The target is a TlpA family protein disulfide reductase from Thermoactinomycetaceae.

Target sequence: MKATEFSLPDLSGKIHQLGNYRGQIVWLEFWVSWCAACQVSLSNRNVLYCSLNTREVAFLTINVTGREANPDRVRDFIKRAGFQFPVLCDRGTETYDAYNISSVPADVLITPQGEIHGIYDETVPLTSIIQEVGFLLSKS

Starting nanobody, numbered sequentially along the chain: QVQLVESGGGLVQAGGSLRLSCAASGFTGPIFVMAWYRQAPGKEREWVAAIRLLSGETKYADSVKGRFTISRDNAKNTVYLQMNSLKPEDTAVYYCYVFSLRRYWGQGTQVTVSA

The two are predicted to dock like this:
Amino acid sequence: MKATEFSLPDLSGKIHQLGNYRGQIVWLEFWVSWCAACQVSLSNRNVLYCSLNTREVAFLTINVTGREANPDRVRDFIKRAGFQFPVLCDRGTETYDAYNISSVPADVLITPQGEIHGIYDETVPLTSIIQEVGFLLSKS
Amino acid sequence: QVQLVESGGGLVQAGGSLRLSCAASGFTGPIFVMAWYRQAPGKEREWVAAIRLLSGETKYADSVKGRFTISRDNAKNTVYLQMNSLKPEDTAVYYCYVFSLRRYWGQGTQVTVSA
């Protein structure tokens, strides 16, 4: 199934388009700042992000701005947490809805060819998602 | 220092069998996936088989399905490729692959299948 295209700004205003990542595995995480499970999930992914080869795996987070109680505070949240990964800002819930995400945190793996490999809710361990990244890299 | 050492290659007649081994050493973190690639002269590298270490799930390229079996000895950090019913088109250098947050490749072992 082809992943729905998006074109979203990060916190600096730089636009990220899914199509620009062809040839890489794209790993998305959808999140909101008030969600405790999201905060834990992002912390674990930040440690992983610092070890990933960003030429092979594009790890991008999508803040679901339409579900933020206070979207203006997202920048300060990221700064205080010290997160190193890119933070993209959804247009309300547009991307969240297009990927049929029903809860946060949620992870999506997209192949180098732009197809959805899997969608994972909070019950899926990080190690299982990392295994799938390794599998996709073995085929590329 | 991470090292991957392939062995078990050689010359075999069509219809024969070989077992390749890849010994992995020097990894400080978990190994998530082990796999085999091959490259024939003048051709691109071709994925052959992979094993997902958490689930034990295996996957094979269509060209080798039913003939090749990938397996791992967890205690020895070694992956195997049992190659049965070998054909001349299986002639290639076979490379071990390991994923542990980064990709690691072995140096390769030559398999030659004579008609």

All structures and changes in binding described here come from computation, not measurement.

Does R52L make the nanobody bind the target better? R52, in CDR2, lies against target Q131 and F135 and forms a salt bridge with E132.

Prediction: No, it is expected to bind worse than the starting design, which remains the running best. Leucine keeps the Q131 and F135 contacts but cannot pair with E132, and binder E57 now sits near that like charge. The lost salt bridge probably accounts for the drop.

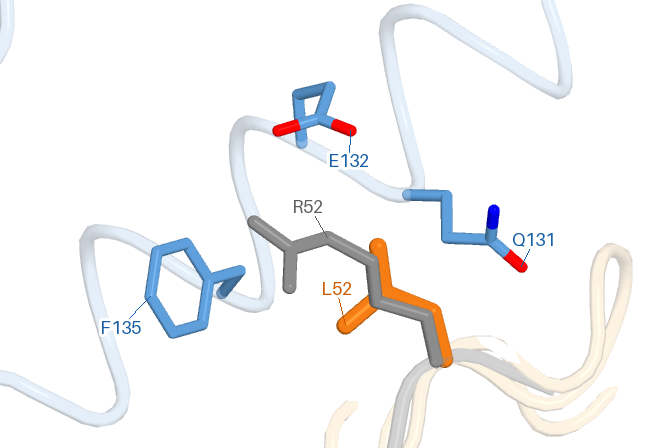
R52L beside target Q131, E132 and F135, with the old side chain gray, the new one orange and target residues blue. The close-ups each come from a single predicted structure, whose polar contacts are dashed; only those that persist from model to model count as bonds in the text.

Is Y97M deleterious to binding? Y97, in CDR3, hydrogen-bonds to the backbone of target G134 and S138 and rests against L137 and S138.

Prediction: Yes, strongly deleterious, and the model cannot place the nanobody reliably. Methionine lacks both the ring and the hydroxyl, which may together anchor this part of the interface.

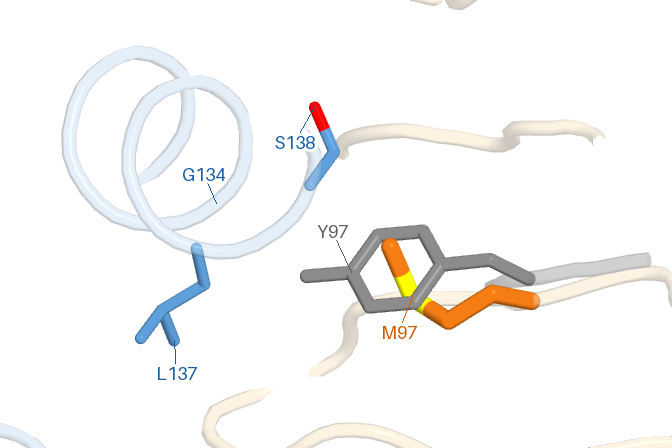
Y97M with target G134, L137 and S138.

What would you expect from S55N? S55, in CDR2, only grazes target Q131.

Prediction: Expect stronger binding, probably, so this design becomes the running best. Asparagine also makes only marginal contact with Q131, so the contacts do not explain the gain.

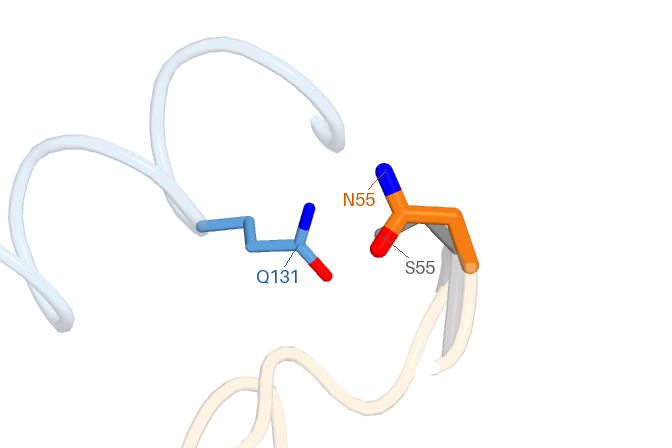
S55N with target Q131.

What's the verdict on F32I with L54Y? F32, in CDR1, covers target T127, I130 and Q131. L54, in CDR2, touches T127 and Q131, and makes a backbone hydrogen bond to the latter.

Prediction: Unfavourable, with much weaker modelled binding and no dependable docked structure. Removing the ring at 32 could leave a gap, and adding one at 54 could crowd the target helix, but this trial cannot separate the two.

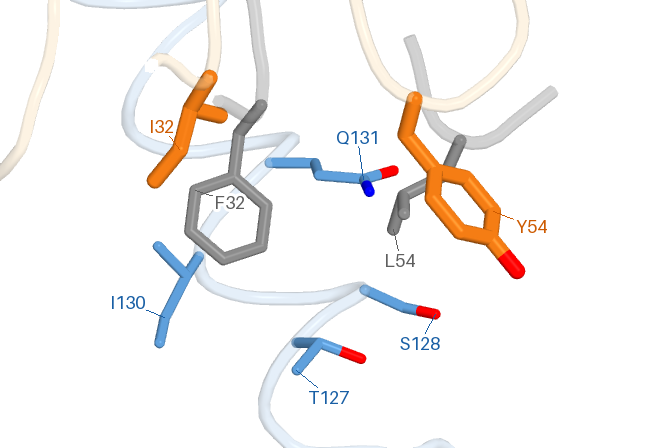
F32I and L54Y with target T127, S128, I130 and Q131.

Does Y97N improve binding? In the running best, Y97 hydrogen-bonds to the backbone of target G134 and leans on S138.

Prediction: No, computed binding is far worse, and the binding mode becomes uncertain. Asparagine can form hydrogen bonds but is much shorter. Taken with the methionine result, this suggests that the site needs tyrosine's combination of reach, ring and polar tip.

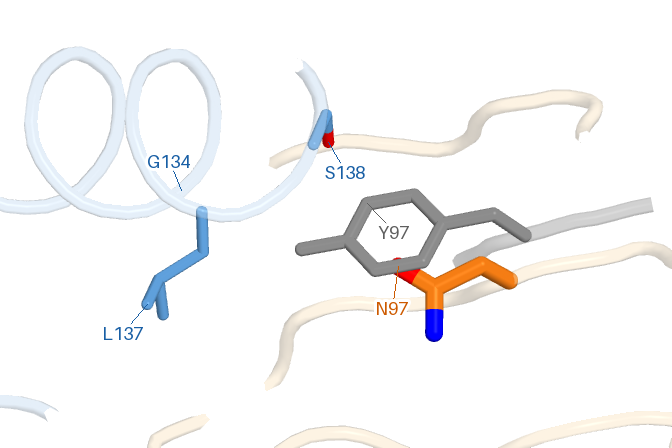
Y97N with target G134, L137 and S138.

Is R52K deleterious to binding? R52 currently touches target Q131 and F135 and pairs with E132.

Prediction: No, it is predicted to be advantageous, and R52K joins S55N in the running best. Lysine keeps the salt bridge and both other contacts, and now also nestles against E132. Binder E57 comes near E132, as it did with leucine, but here a positive charge remains to offset the repulsion. The slimmer side chain may simply fit better.

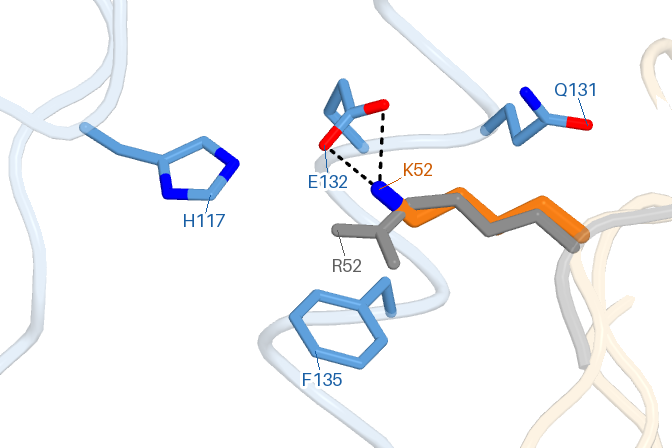
R52K with target H117, Q131, E132 and F135.

What would you expect from L54E with F99I? L54 contacts target T127 and Q131, while F99, in CDR3, lies over G134 and L137.

Prediction: Expect much weaker binding, with no trustworthy placement on the target. Glutamate brings a charge to an uncharged patch, and isoleucine removes a broad, flat ring. Either or both could be responsible.

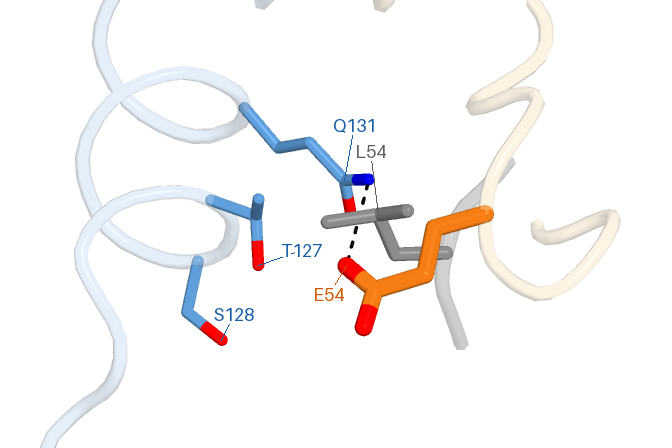
L54E with target T127, S128 and Q131.

What's the verdict on F99L alone? F99 sits against target G134 and L137.

Prediction: Strongly unfavourable, and the modelled complex is again unreliable. Glycine has no side chain, so G134 leaves a shallow hollow on the helix. A phenyl ring probably fills it in a way that leucine, though also hydrophobic, cannot.

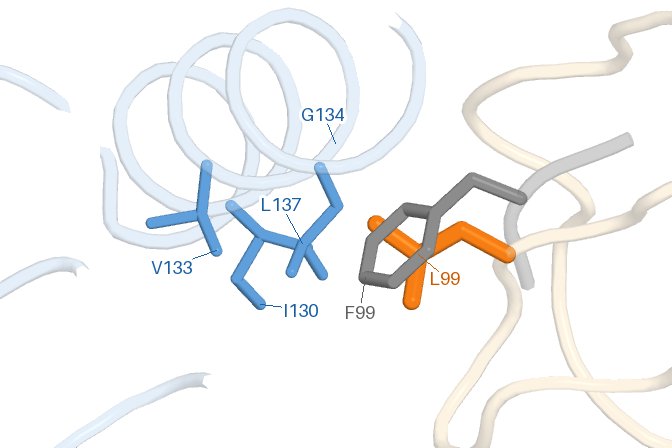
F99L with target I130, V133, G134 and L137.

Does R103L make the nanobody bind better? R103, in CDR3, forms a salt bridge with target E56, lies along L137 and hydrogen-bonds to its backbone.

Prediction: No, it is expected to bind far worse. Leucine only brushes L137, both polar links disappear, and binder K52 loses its close packing with target E132. Arginine's length and charged tip seem necessary to reach the E56 loop and the helix together.

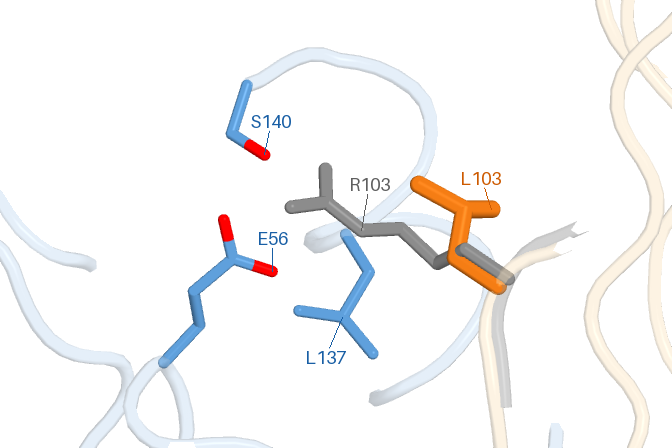
R103L with target E56, L137 and S140.

Is K52L deleterious to binding? K52 contacts target Q131, E132 and F135, with a salt bridge to E132.

Prediction: Yes, severely so. Leucine still touches Q131 and F135, and binder W47 gains a contact with F135, but the salt bridge is gone. Leucine has now fared worse than both arginine and lysine, which points to a need for positive charge here.

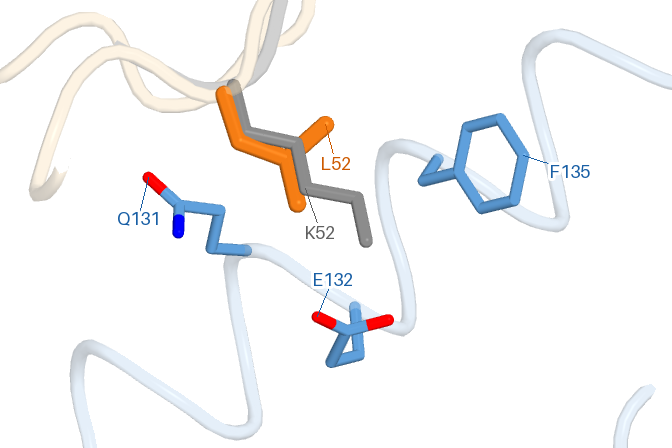
K52L with target Q131, E132 and F135.

What would you expect from K59W? K59, in CDR2, rests against target F135.

Prediction: Expect much weaker binding. Tryptophan still touches F135, while binder K52 loses its packing with target E132 and binder R103 gains some with E56. These small shifts do not explain so large a drop, though the bulky double ring may be hard to accommodate.

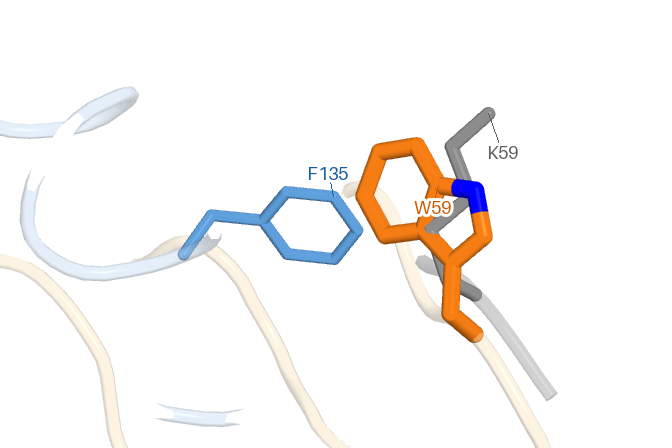
K59W with target F135.

What's the verdict on K59Y? This replaces the same lysine beside target F135.

Prediction: Neutral. Computed binding is about unchanged, and the running best keeps K59. Tyrosine preserves the F135 contact, and binder E57 no longer sits close to target E132. K52 again loses its packing with E132, so that loss alone is unlikely to explain the tryptophan result. Position 59 appears to tolerate one ring and to need no charge.

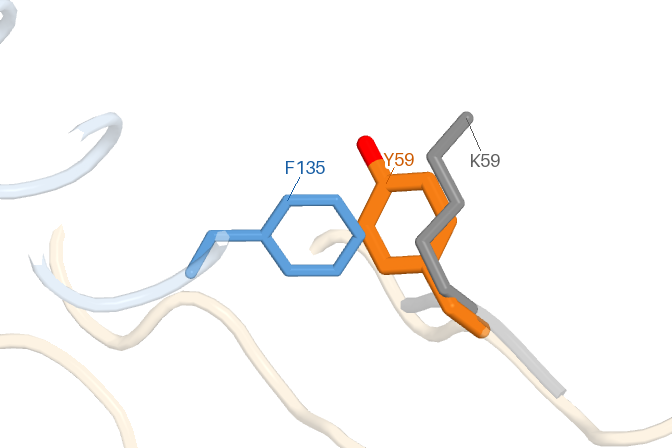
K59Y with target F135.

Do F32Y and L54V together improve binding? F32 covers target T127, I130 and Q131, and L54 touches T127 and Q131, with a backbone hydrogen bond to Q131.

Prediction: Yes, modelled binding goes up, and both substitutions enter the running best. Each new residue keeps its predecessor's contacts. Binder N55 gains two hydrogen bonds to target Q131, one involving backbone, while binder L53 loses a backbone bond to it. CDR2 may be settling more snugly around Q131, but neither substitution can be credited alone.

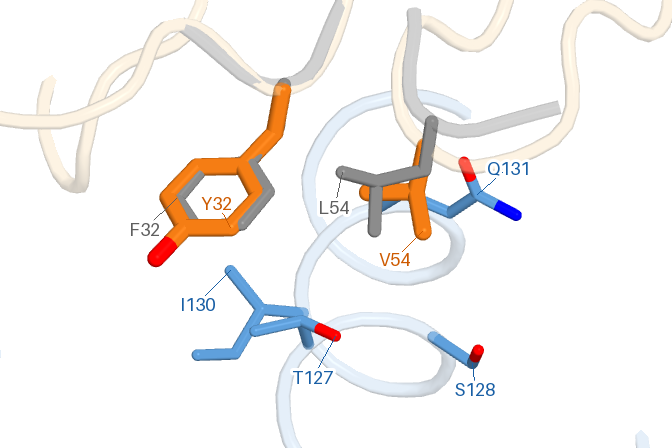
F32Y and L54V with target T127, S128, I130 and Q131.

Is L53Y with R103N deleterious to binding? L53, in CDR2, now has only glancing contact with target Q131. R103 pairs with E56 and holds L137 through packing and a hydrogen bond to its backbone.

Prediction: Yes, highly deleterious, leaving the nanobody's position in doubt. Asparagine is short and uncharged, so it cannot form the E56 salt bridge. That fits the R103L result, although the tyrosine at 53 may contribute too.

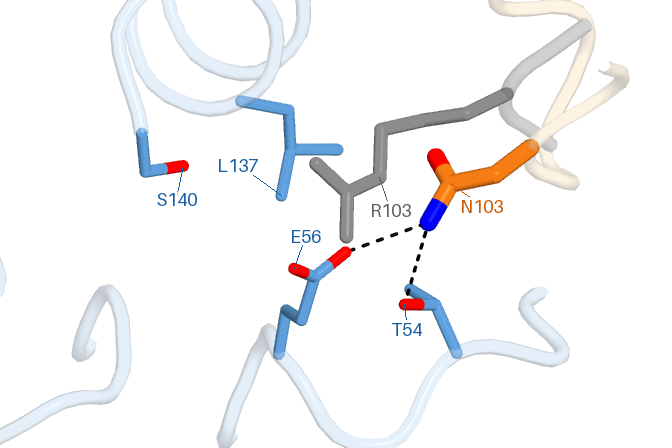
R103N with target T54, E56, L137 and S140.

What would you expect from Y32W? Y32 lies across target T127, I130 and Q131.

Prediction: Expect weaker binding, likely. Tryptophan keeps T127 and I130 but loses Q131, and binder L101 loses its contact with target I130. The larger ring system seems to disturb a patch that suits a single ring.

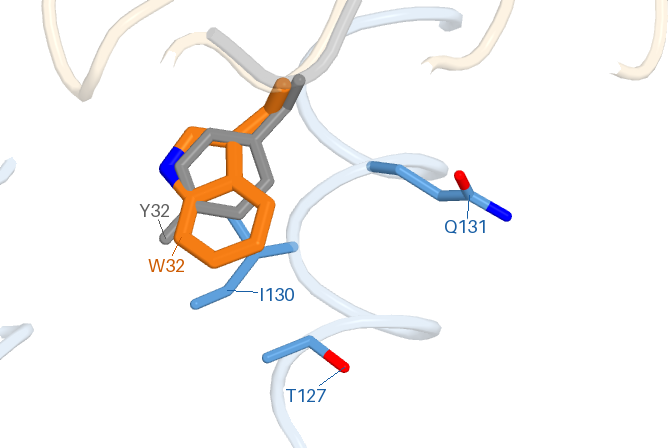
Y32W with target T127, I130 and Q131.

What's the verdict on F99N? F99 still covers target G134 and L137.

Prediction: Very unfavourable, with no credible bound arrangement in the model. A small polar amide is a poor match for this nonpolar surface. As with leucine, the missing ring is the likely cause.

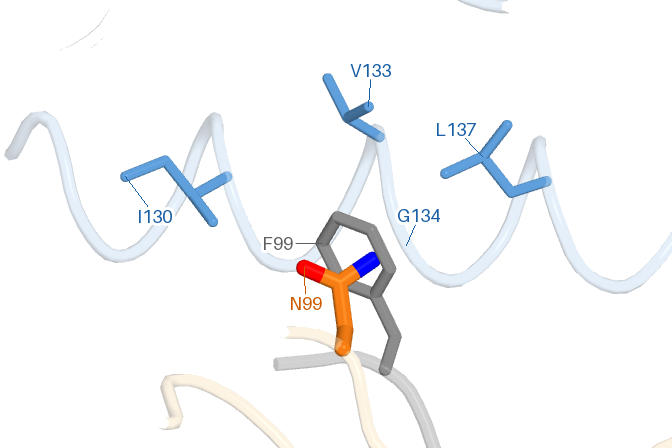
F99N with target I130, V133, G134 and L137.

Do K52L and V54G together make the nanobody bind better? K52 pairs with target E132 and also touches Q131 and F135. V54 contacts T127 and Q131, with a backbone hydrogen bond to Q131.

Prediction: No, it is expected to bind far worse. Leucine touches only Q131, and glycine keeps only the backbone bond. Binder Y32 loses target T127, and binder N55 loses both hydrogen bonds to Q131. K52L was already very costly alone, so glycine's share is unclear, though it may loosen the loop.

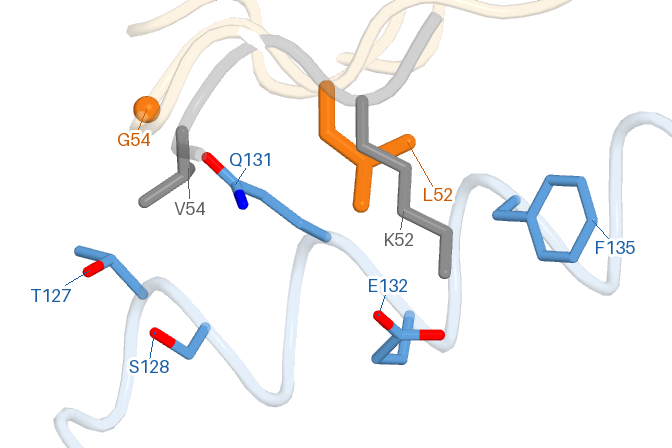
K52L and V54G with target T127, S128, Q131, E132 and F135.

The best design overall carries F32Y, R52K, L54V and S55N. It is predicted to bind far better than the starting nanobody, and its interface is modelled with confidence.

Final sequence: QVQLVESGGGLVQAGGSLRLSCAASGFTGPIYVMAWYRQAPGKEREWVAAIKLVNGETKYADSVKGRFTISRDNAKNTVYLQMNSLKPEDTAVYYCYVFSLRRYWGQGTQVTVSA

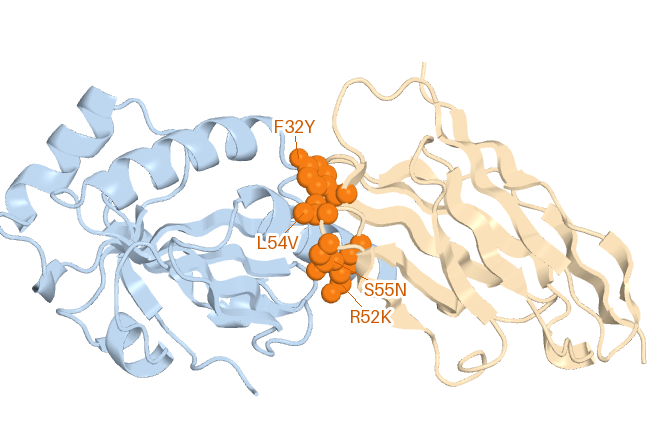
The final complex, with the target pale blue, the nanobody pale orange and side chains that differ from the start shown as orange spheres.

What does this target want from a binder? The predictions favour one that covers the target helix from T127 to K139 and pairs a positive charge with each of two glutamates. Binder position 52 supplies one for target E132, with lysine preferred to arginine, and R103 supplies the other for E56. Between them, the predictions favour tyrosine at binder position 97, bonding to the helix backbone, and phenylalanine at 99, over target G134 and L137.

Around target T127, I130 and Q131, the best predicted combination is tyrosine at 32, valine at 54 and asparagine at 55. Beside target F135, lysine and tyrosine do about equally well at 59. Binder V33, Y37, W47, A50 and L101 also line the interface, but no trial changes them.

The predictions argue against removing the charge at 52 or 103, replacing the rings at 97 or 99 with smaller side chains, and placing tryptophan at 32 or 59. Isoleucine at 32, tyrosine at 53, and tyrosine, glutamate or glycine at 54 appear only in unfavourable pairs, so their individual effects remain unknown.